The target is a bacterial glutaredoxin.

Target sequence: MSDVQQRIDQLVKSHDIVLFMKGTASFPMCGFSGRAVQILKACGVDPKSVVTVNVLDDPEIRQGIKEYSNWPTIPQLYVRGEFIGGSDIMMEMYESGELQRLLGTPTA

Starting minibinder sequence: SDEYFNHYMRKFNKFFAKVKARRRTQGAVSPDDFDDMFDKDSPSYPALQEFMAEVMAEIAEMKAAQ

Structure prediction before any mutation:
């Protein structure tokens, strides 16, 4: 496992919720990243409980996270060390209530 | 607050759509062609910087009016 892969692995396993995104939670810099933030807000997640990583600031992490998850796009959501998906999967899980259940927030 | 985030997202989505349309006239056709659109070395990055300055000023004015 490369050095950047070890950094990613340690990060996603050290926090309950990690979102790799373009931009920040306050100022997303891609529509898909903005959608991911909106979905987490709609789930009722405490914003302080989400670790966000701005991949625009770290090209090694940006490429490394795609290899780590075997998923070609940003954003990427991790919950308790498990890769969950990007914005499309998050939307599907939100609509079904599965995302809220995974995050430990009310479904209704 | 969600008011400022929602204002930002409305402005950003319109800006993003304009930059996407420009990249399409230059041959971009796949989702991967837009993945690097706002990398710091991208030709679109200066336009993002100008957008950010404008929207941040708008948000500052909204805060001052409260």
């Amino acid at each position: 496992m490369s050095d950047v892969q070890q950094r990613i692995d340690q990060l996603v396993k050290s926090h309950d919720i990690v979102l790799f995104m373009k931009g920040t939670a306050s100022f997303p810099m891609c529509g898909f990243s903005g959608r991911a933030v909106q979905i987490l807000k709609a789930c009722g997640v405490d914003p302080k409980s989400v670790v966000t990583v701005n991949v625009l600031d770290d090209p090694e992490i940006r490429q490394g996270i795609k290899e780590y998850s075997n998923w070609p796009t940003i954003p990427q959501l991790y919950v308790r060390g498990e890769f969950i998906g990007g914005s499309d999967i998050m939307m599907e899980m939100y609509e079904s209530g599965e995302l809220q259940r995974l995050l430990g927030t009310p479904t209704a | 607050s969600d008011e400022y985030f929602n204002h930002y997202m409305r402005k950003f989505n319109k800006f993003f759509a304009k930059v996407k349309a420009r990249r399409r006239t230059q041959g971009a056709v796949s989702p991967d062609d837009f993945d690097d659109m706002f990398d710091k070395d991208s030709p679109s990055y200066p336009a993002l910087q100008e957008f950010m300055a404008e929207v941040m000023a708008e948000i500052a004015e909204m805060k001052a009016a409260q």

All structures and outcomes described here are computed predictions, plausible but not confirmed by measurement.

## Trial 1: Phe5Tyr

Problem: Phe5, in the binder's first helix, packs against target Pro28, Val37, Gln38 and Lys41. What does the swap Phe5Tyr do?

Solution: It scores far below the starting design, which remains the incumbent, the best design so far. No reliable binding pose emerges. The added hydroxyl may be hard to fit, or costly to bury, in this largely nonpolar contact.

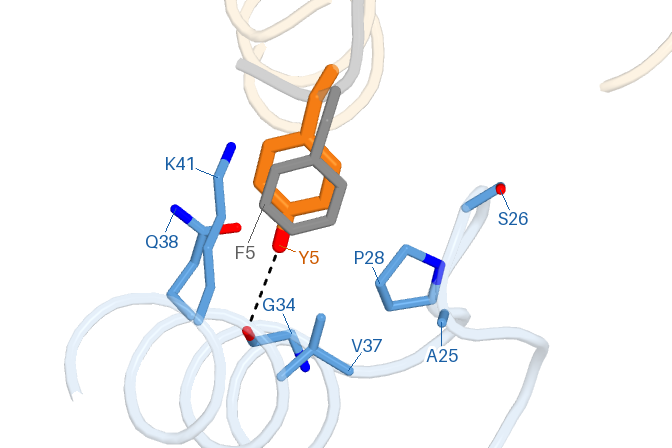
Phe5Tyr near target Pro28, Val37, Gln38 and Lys41, with the old side chain gray, the new one orange and target residues blue. In every panel, a dashed line is a polar contact in that particular model; the text follows the consensus of the predictions, so the two can differ.

## Trial 2: Asp36Gly

Problem: Asp36, in the binder's second helix, only grazes target Arg62. Does removing its side chain with Asp36Gly matter?

Solution: The predicted effect is about neutral, and the incumbent stays. Glycine keeps the faint contact with Arg62, suggesting that the aspartate offers little net benefit.

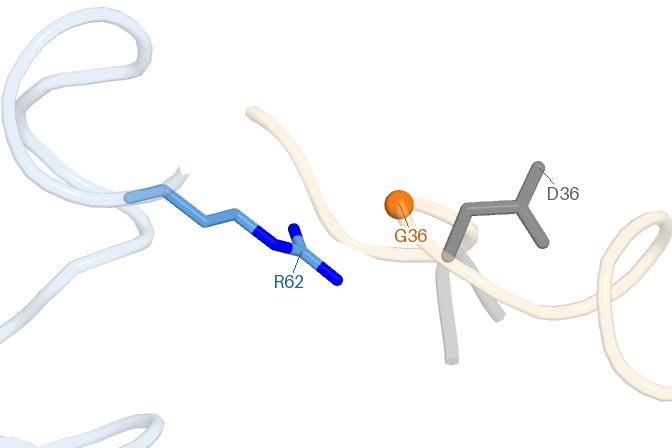
Asp36Gly beside target Arg62.

## Trial 3: Met9Thr

Problem: Met9, in the binder's first helix, rests against target Pro28 and Gly34. How does Met9Thr fare?

Solution: The swap is predicted to weaken binding greatly and is dropped. The binder can no longer be placed with confidence. Because target Gly34 has no side chain, covering it probably takes a long one from the binder, and threonine is short, branched and polar.

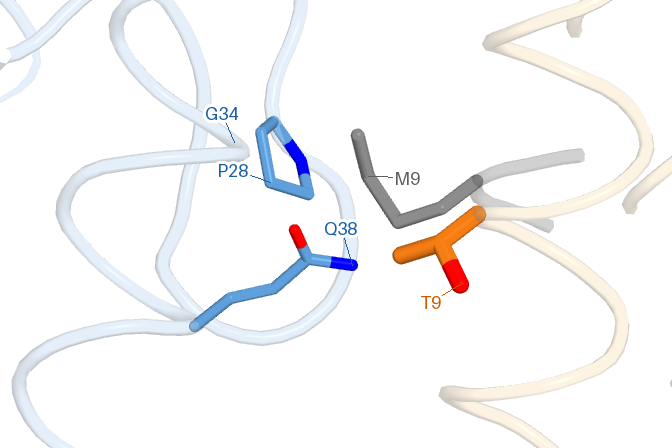
Met9Thr with target Pro28, Gly34 and Gln38.

## Trial 4: Asp39Ala

Problem: Asp39, in a binder loop, forms a salt bridge with target Arg62. What follows from Asp39Ala?

Solution: The predicted effect is large and positive, and this variant becomes the incumbent. Ala39 just brushes target Leu56. The salt bridge is gone, as are binder Asp35's backbone hydrogen bond with target Arg62 and binder Lys40's salt bridge with target Asp57. These losses do not explain the gain. Perhaps a small, neutral residue eases charge crowding among the binder's nearby aspartates.

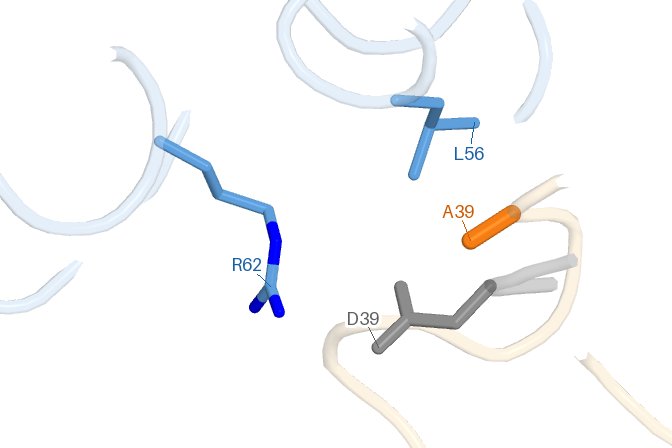
Asp39Ala with target Leu56 and Arg62.

## Trial 5: Asp36Glu

Problem: With Ala39 in place, binder Asp36 lightly touches target Leu56 and Arg62. What happens when Asp36Glu lengthens it by one carbon?

Solution: The variant scores far below the incumbent and is set aside. Glu36 retains only a faint contact with Arg62. So small a contact change hardly accounts for the result, though a longer acidic side chain may be awkward to accommodate at this edge of the interface.

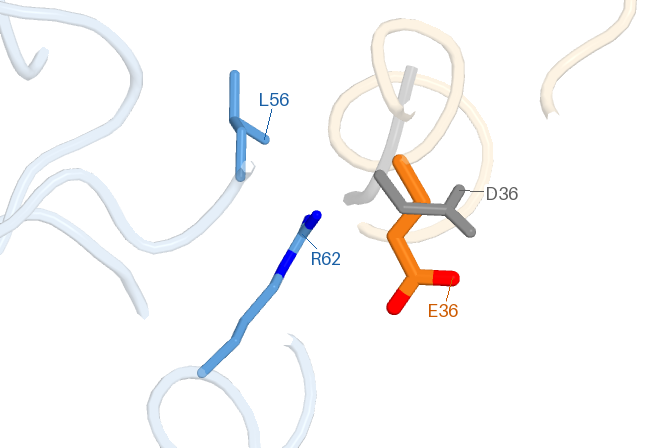
Asp36Glu near target Leu56 and Arg62.

## Trial 6: Asp35Trp

Problem: Asp35, in the binder's second helix, forms salt bridges with target Lys22, Arg62 and Lys66, plus a backbone hydrogen bond with Lys22. What is the effect of Asp35Trp?

Solution: Binding is predicted to weaken sharply, so Asp35 stays. The variant has no dependable pose. A compact carboxylate suits this cluster of positive charges, whereas a bulky, neutral indole cannot form salt bridges and probably crowds the site.

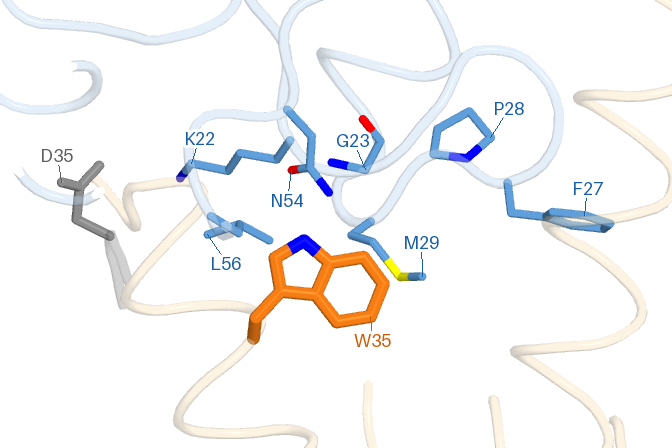
Asp35Trp laid onto the earlier design's pose, with target Lys22, Phe27, Met29, Asn54 and Leu56.

## Trial 7: Met52His

Problem: Met52, in the binder's third helix, lies against target Phe27 and Met29. How does Met52His compare?

Solution: Its predicted effect is strongly negative, and the incumbent stands. The binder's placement becomes uncertain. Both target partners are hydrophobic, so a flexible methionine likely fits them better than a rigid, polar imidazole ring.

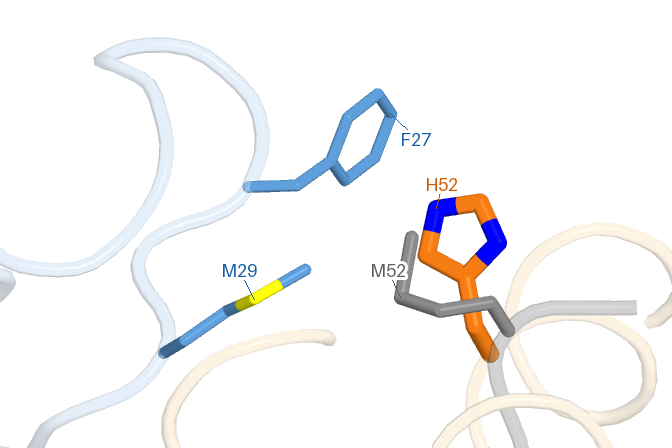
Met52His with target Phe27 and Met29.

## Trial 8: Ala39Trp

Problem: Ala39, in the binder loop, makes only glancing contact with target Leu56. What does the much larger side chain of Ala39Trp bring?

Solution: This design scores far below the incumbent, which keeps its alanine. Trp39 does pack against target Leu56 and Pro59, so added contact is no guarantee of improvement. Making room for the ring may strain the loop or the binder's overall fit.

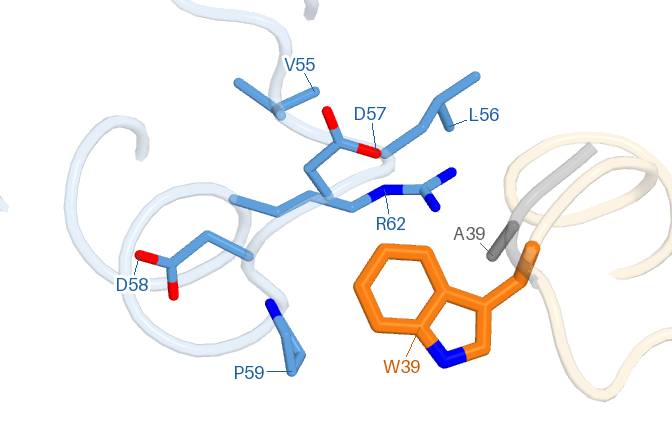
Ala39Trp near target Leu56, Asp57, Pro59 and Arg62.

## Trial 9: Asp2Glu

Problem: Asp2, at the start of the binder's first helix, makes a salt bridge with target Lys41. Asp2Glu keeps the charge and extends the reach. What results?

Solution: The predicted effect is negative, and the swap is not kept. Glu2 finds no lasting target contact, and binder Phe5 stops packing against Lys41. The shorter aspartate seems to put the charge at a better distance from that lysine.

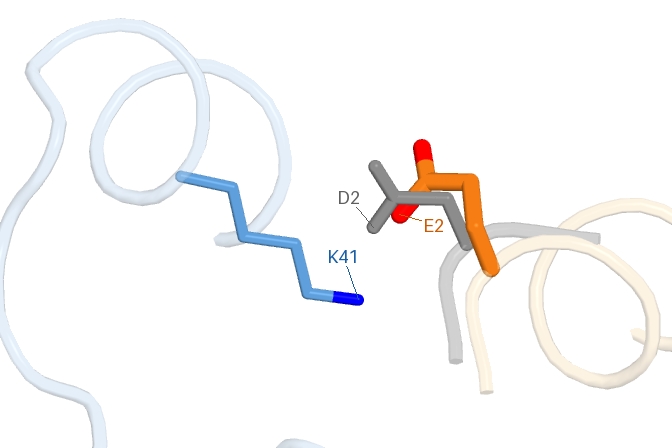
Asp2Glu beside target Lys41.

## Trial 10: Met9Val

Problem: Binder Met9 covers target Pro28 and Gly34. How does Met9Val, which keeps the position hydrophobic, perform?

Solution: It scores far below the incumbent and is discarded. No trustworthy pose is found. Valine has roughly threonine's shape without the hydroxyl, so their shared outcome points to short reach or branching near the backbone, rather than polarity alone.

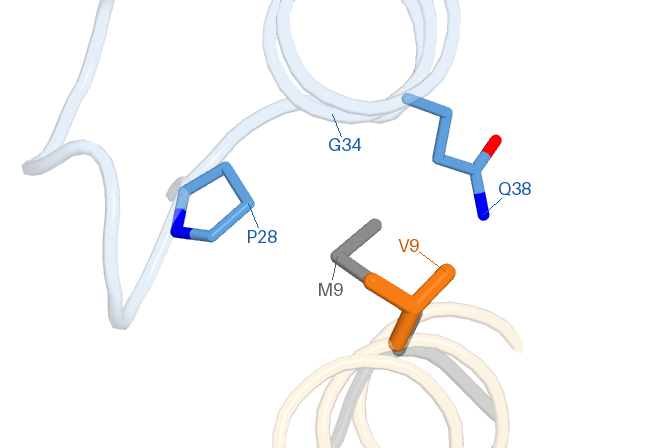
Met9Val with target Pro28, Gly34 and Gln38.

## Trial 11: Asp36Gly

Problem: Binder Asp36 grazes target Leu56 and Arg62. What does Asp36Gly do now that the incumbent carries Ala39?

Solution: The swap is predicted to strengthen binding, and the new incumbent has both Gly36 and Ala39. The same faint contacts remain, while binder Phe5 loses its packing against target Lys41, so the contacts offer no clear reason. Shedding the side chain may let this region settle better once Asp39 is gone. The same swap is neutral in trial 2, showing that an effect can depend on neighbouring residues.

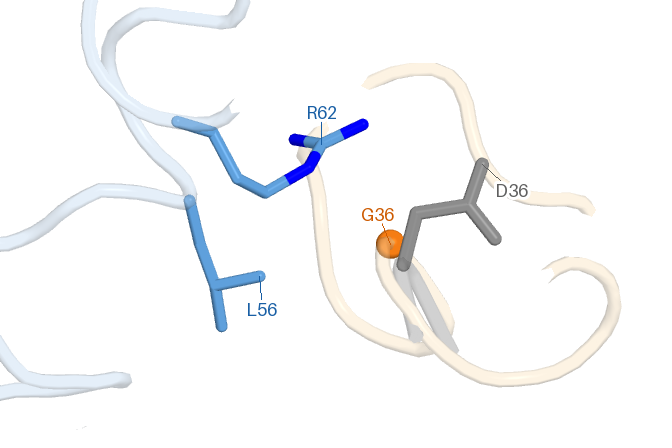
Asp36Gly with target Leu56 and Arg62.

## Trial 12: Met9Tyr

Problem: Binder Met9 still sits against target Pro28 and Gly34. What happens when Met9Tyr puts an aromatic ring there?

Solution: The predicted effect is heavily negative, and methionine is retained. The bound arrangement is again uncertain. Tyrosine is long but also broad and stiff, so together with threonine and valine it suggests that this spot needs a slender, flexible chain.

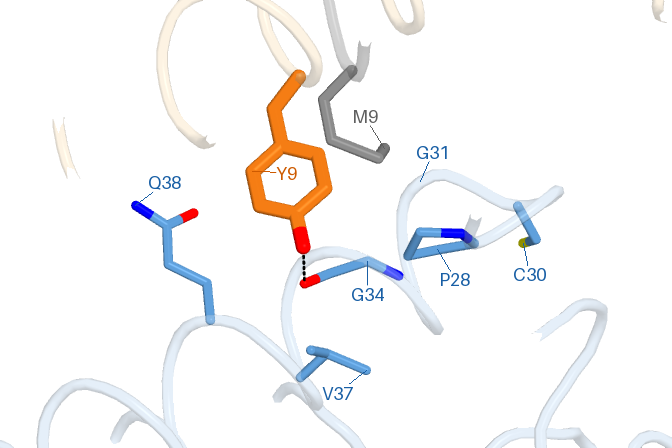
Met9Tyr among target Pro28, Cys30, Gly31, Gly34, Val37 and Gln38.

## Trial 13: Ile59Val

Problem: Ile59, in the binder's third helix, just reaches target Phe27. What comes of trimming one carbon with Ile59Val?

Solution: The variant scores far below the incumbent, so Ile59 stays. Val59 has no persistent contact with the target. Losing so light a touch does not readily explain the size of the drop; isoleucine may also support the binder's own helix packing.

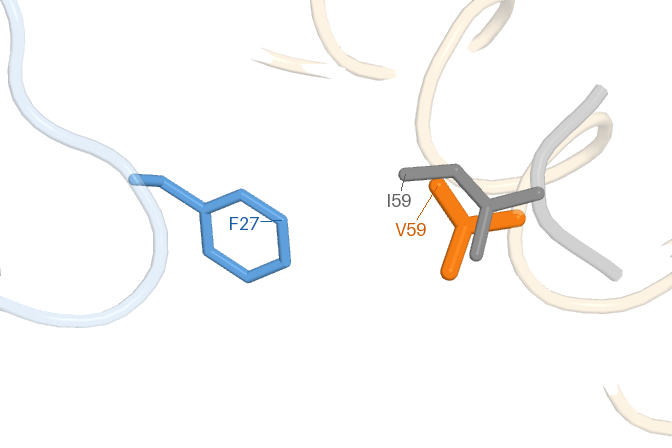
Ile59Val beside target Phe27.

## Trial 14: Ala39Arg

Problem: In the incumbent, binder Ala39 skims target Leu56 and Arg62. How does Ala39Arg fare?

Solution: It is predicted to weaken binding greatly and is not carried forward. Arg39 holds no stable target contact. Binder Asp35 gains packing against target Arg62 but loses its backbone hydrogen bond with target Lys22. Repulsion from Arg62 may contribute, and with aspartate and tryptophan also trailing alanine, the position appears to favor a small, neutral residue.

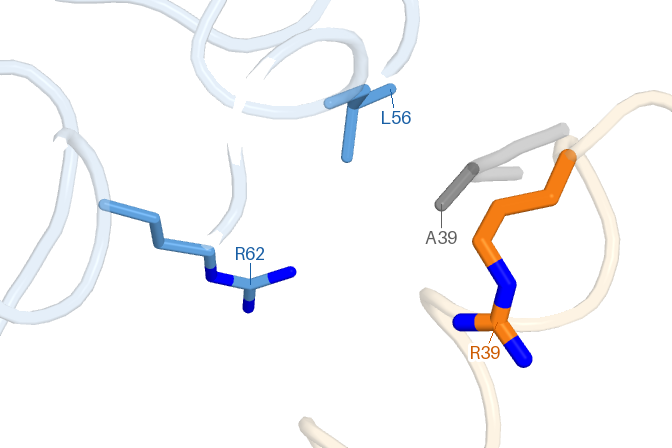
Ala39Arg with target Leu56 and Arg62.

## Trial 15: Phe5Gln

Problem: Binder Phe5 now packs against target Pro28, Val37 and Gln38. What is the outcome of Phe5Gln?

Solution: A large negative effect is predicted, leaving the incumbent unchanged. No convincing pose emerges. A polar, flexible glutamine probably cannot replace the ring's flat hydrophobic surface. Since tyrosine also fares poorly, the site seems to prefer a wholly nonpolar ring.

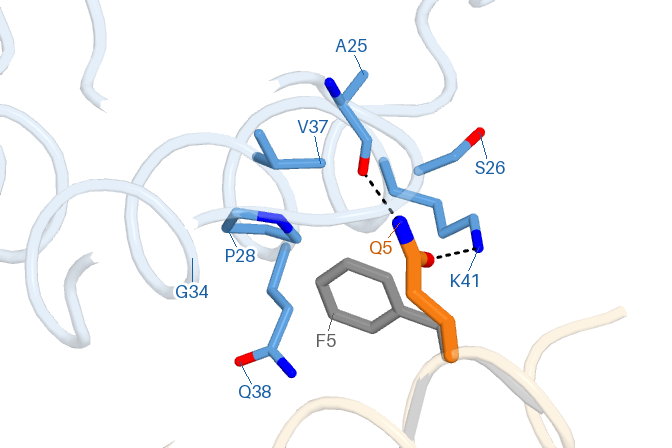
Phe5Gln near target Pro28, Val37, Gln38 and Lys41.

## Trial 16: Tyr8Trp

Problem: Tyr8, in the binder's first helix, packs against target Phe27 and Pro28 and hydrogen bonds to the Pro28 backbone. What does Tyr8Trp change?

Solution: The design scores far below the incumbent, and Tyr8 is kept. Trp8 makes the same contacts, hydrogen bond included. Elsewhere, however, binder Met52 loses its packing against target Phe27, and binder Asp35 its backbone hydrogen bond with target Lys22. The larger ring may preserve its own interactions by displacing other parts of the interface.

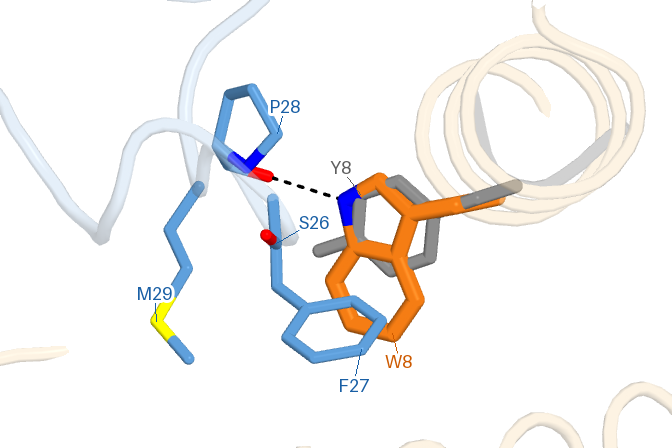
Tyr8Trp with target Ser26, Phe27, Pro28 and Met29.

## Trial 17: Phe16Glu

Problem: Phe16, in the binder's first helix, has only marginal contact with target Met29. What happens when Phe16Glu trades the ring for an acid?

Solution: The variant scores above the incumbent and replaces it. Glu16 packs against target Cys30 and hydrogen bonds to the backbone of target Gly31, while binder Phe5 regains its packing against target Lys41. A carboxylate is a good acceptor for an exposed backbone NH, which likely makes it more useful here than a loosely engaged ring.

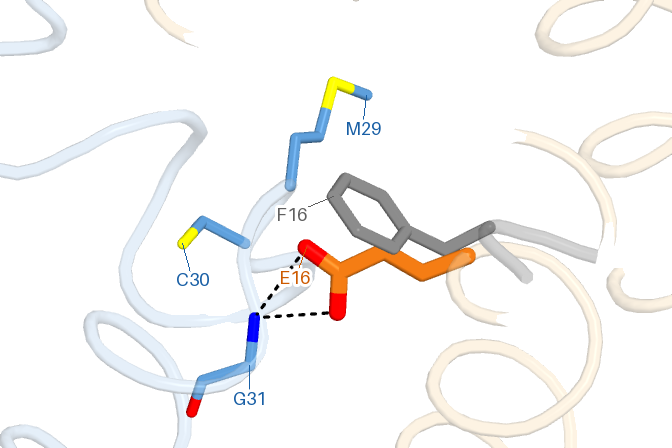
Phe16Glu with target Met29, Cys30 and Gly31.

## The best design and what the target favors

The best design combines Phe16Glu, Asp36Gly and Asp39Ala. It scores far above the start, and its interface is predicted with confidence.

Final sequence: SDEYFNHYMRKFNKFEAKVKARRRTQGAVSPDDFDGMFAKDSPSYPALQEFMAEVMAEIAEMKAAQ

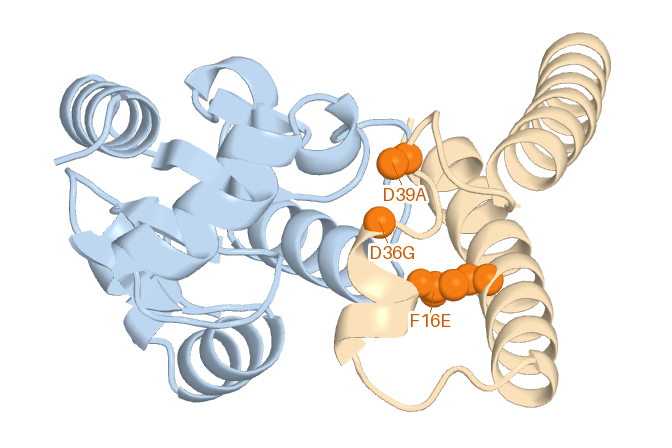
The whole final complex, with the target pale blue, the binder pale orange and the changes Phe16Glu, Asp36Gly and Asp39Ala as orange spheres.

The predictions favor a closely fitted hydrophobic surface around the target loop from Phe27 to Cys30 and the helix that follows. The binder's first helix supplies a nonpolar ring at Phe5, a hydrogen-bonding ring at Tyr8 and a slender chain at Met9. Its third helix adds flexible Met52, with isoleucine preferred to valine at position 59. Binder Phe12, Leu48 and Met56 also pack against this loop, though no trial tests them.

Around that surface, the predictions favor precisely placed acids on the binder: Asp35 facing target Lys22, Arg62 and Lys66, Asp2 facing target Lys41, and Glu16 facing the backbone of target Gly31. At binder positions 36 and 39, small, neutral residues do best among those tried, even at the cost of a salt bridge.

The swaps to avoid, by these predictions, add polarity at binder positions 5 or 52, shorten or broaden the side chain at 9, enlarge the ring at 8, lengthen the acids at 2 or 36, replace the acid at 35 with a large ring, or put bulk or charge at 39.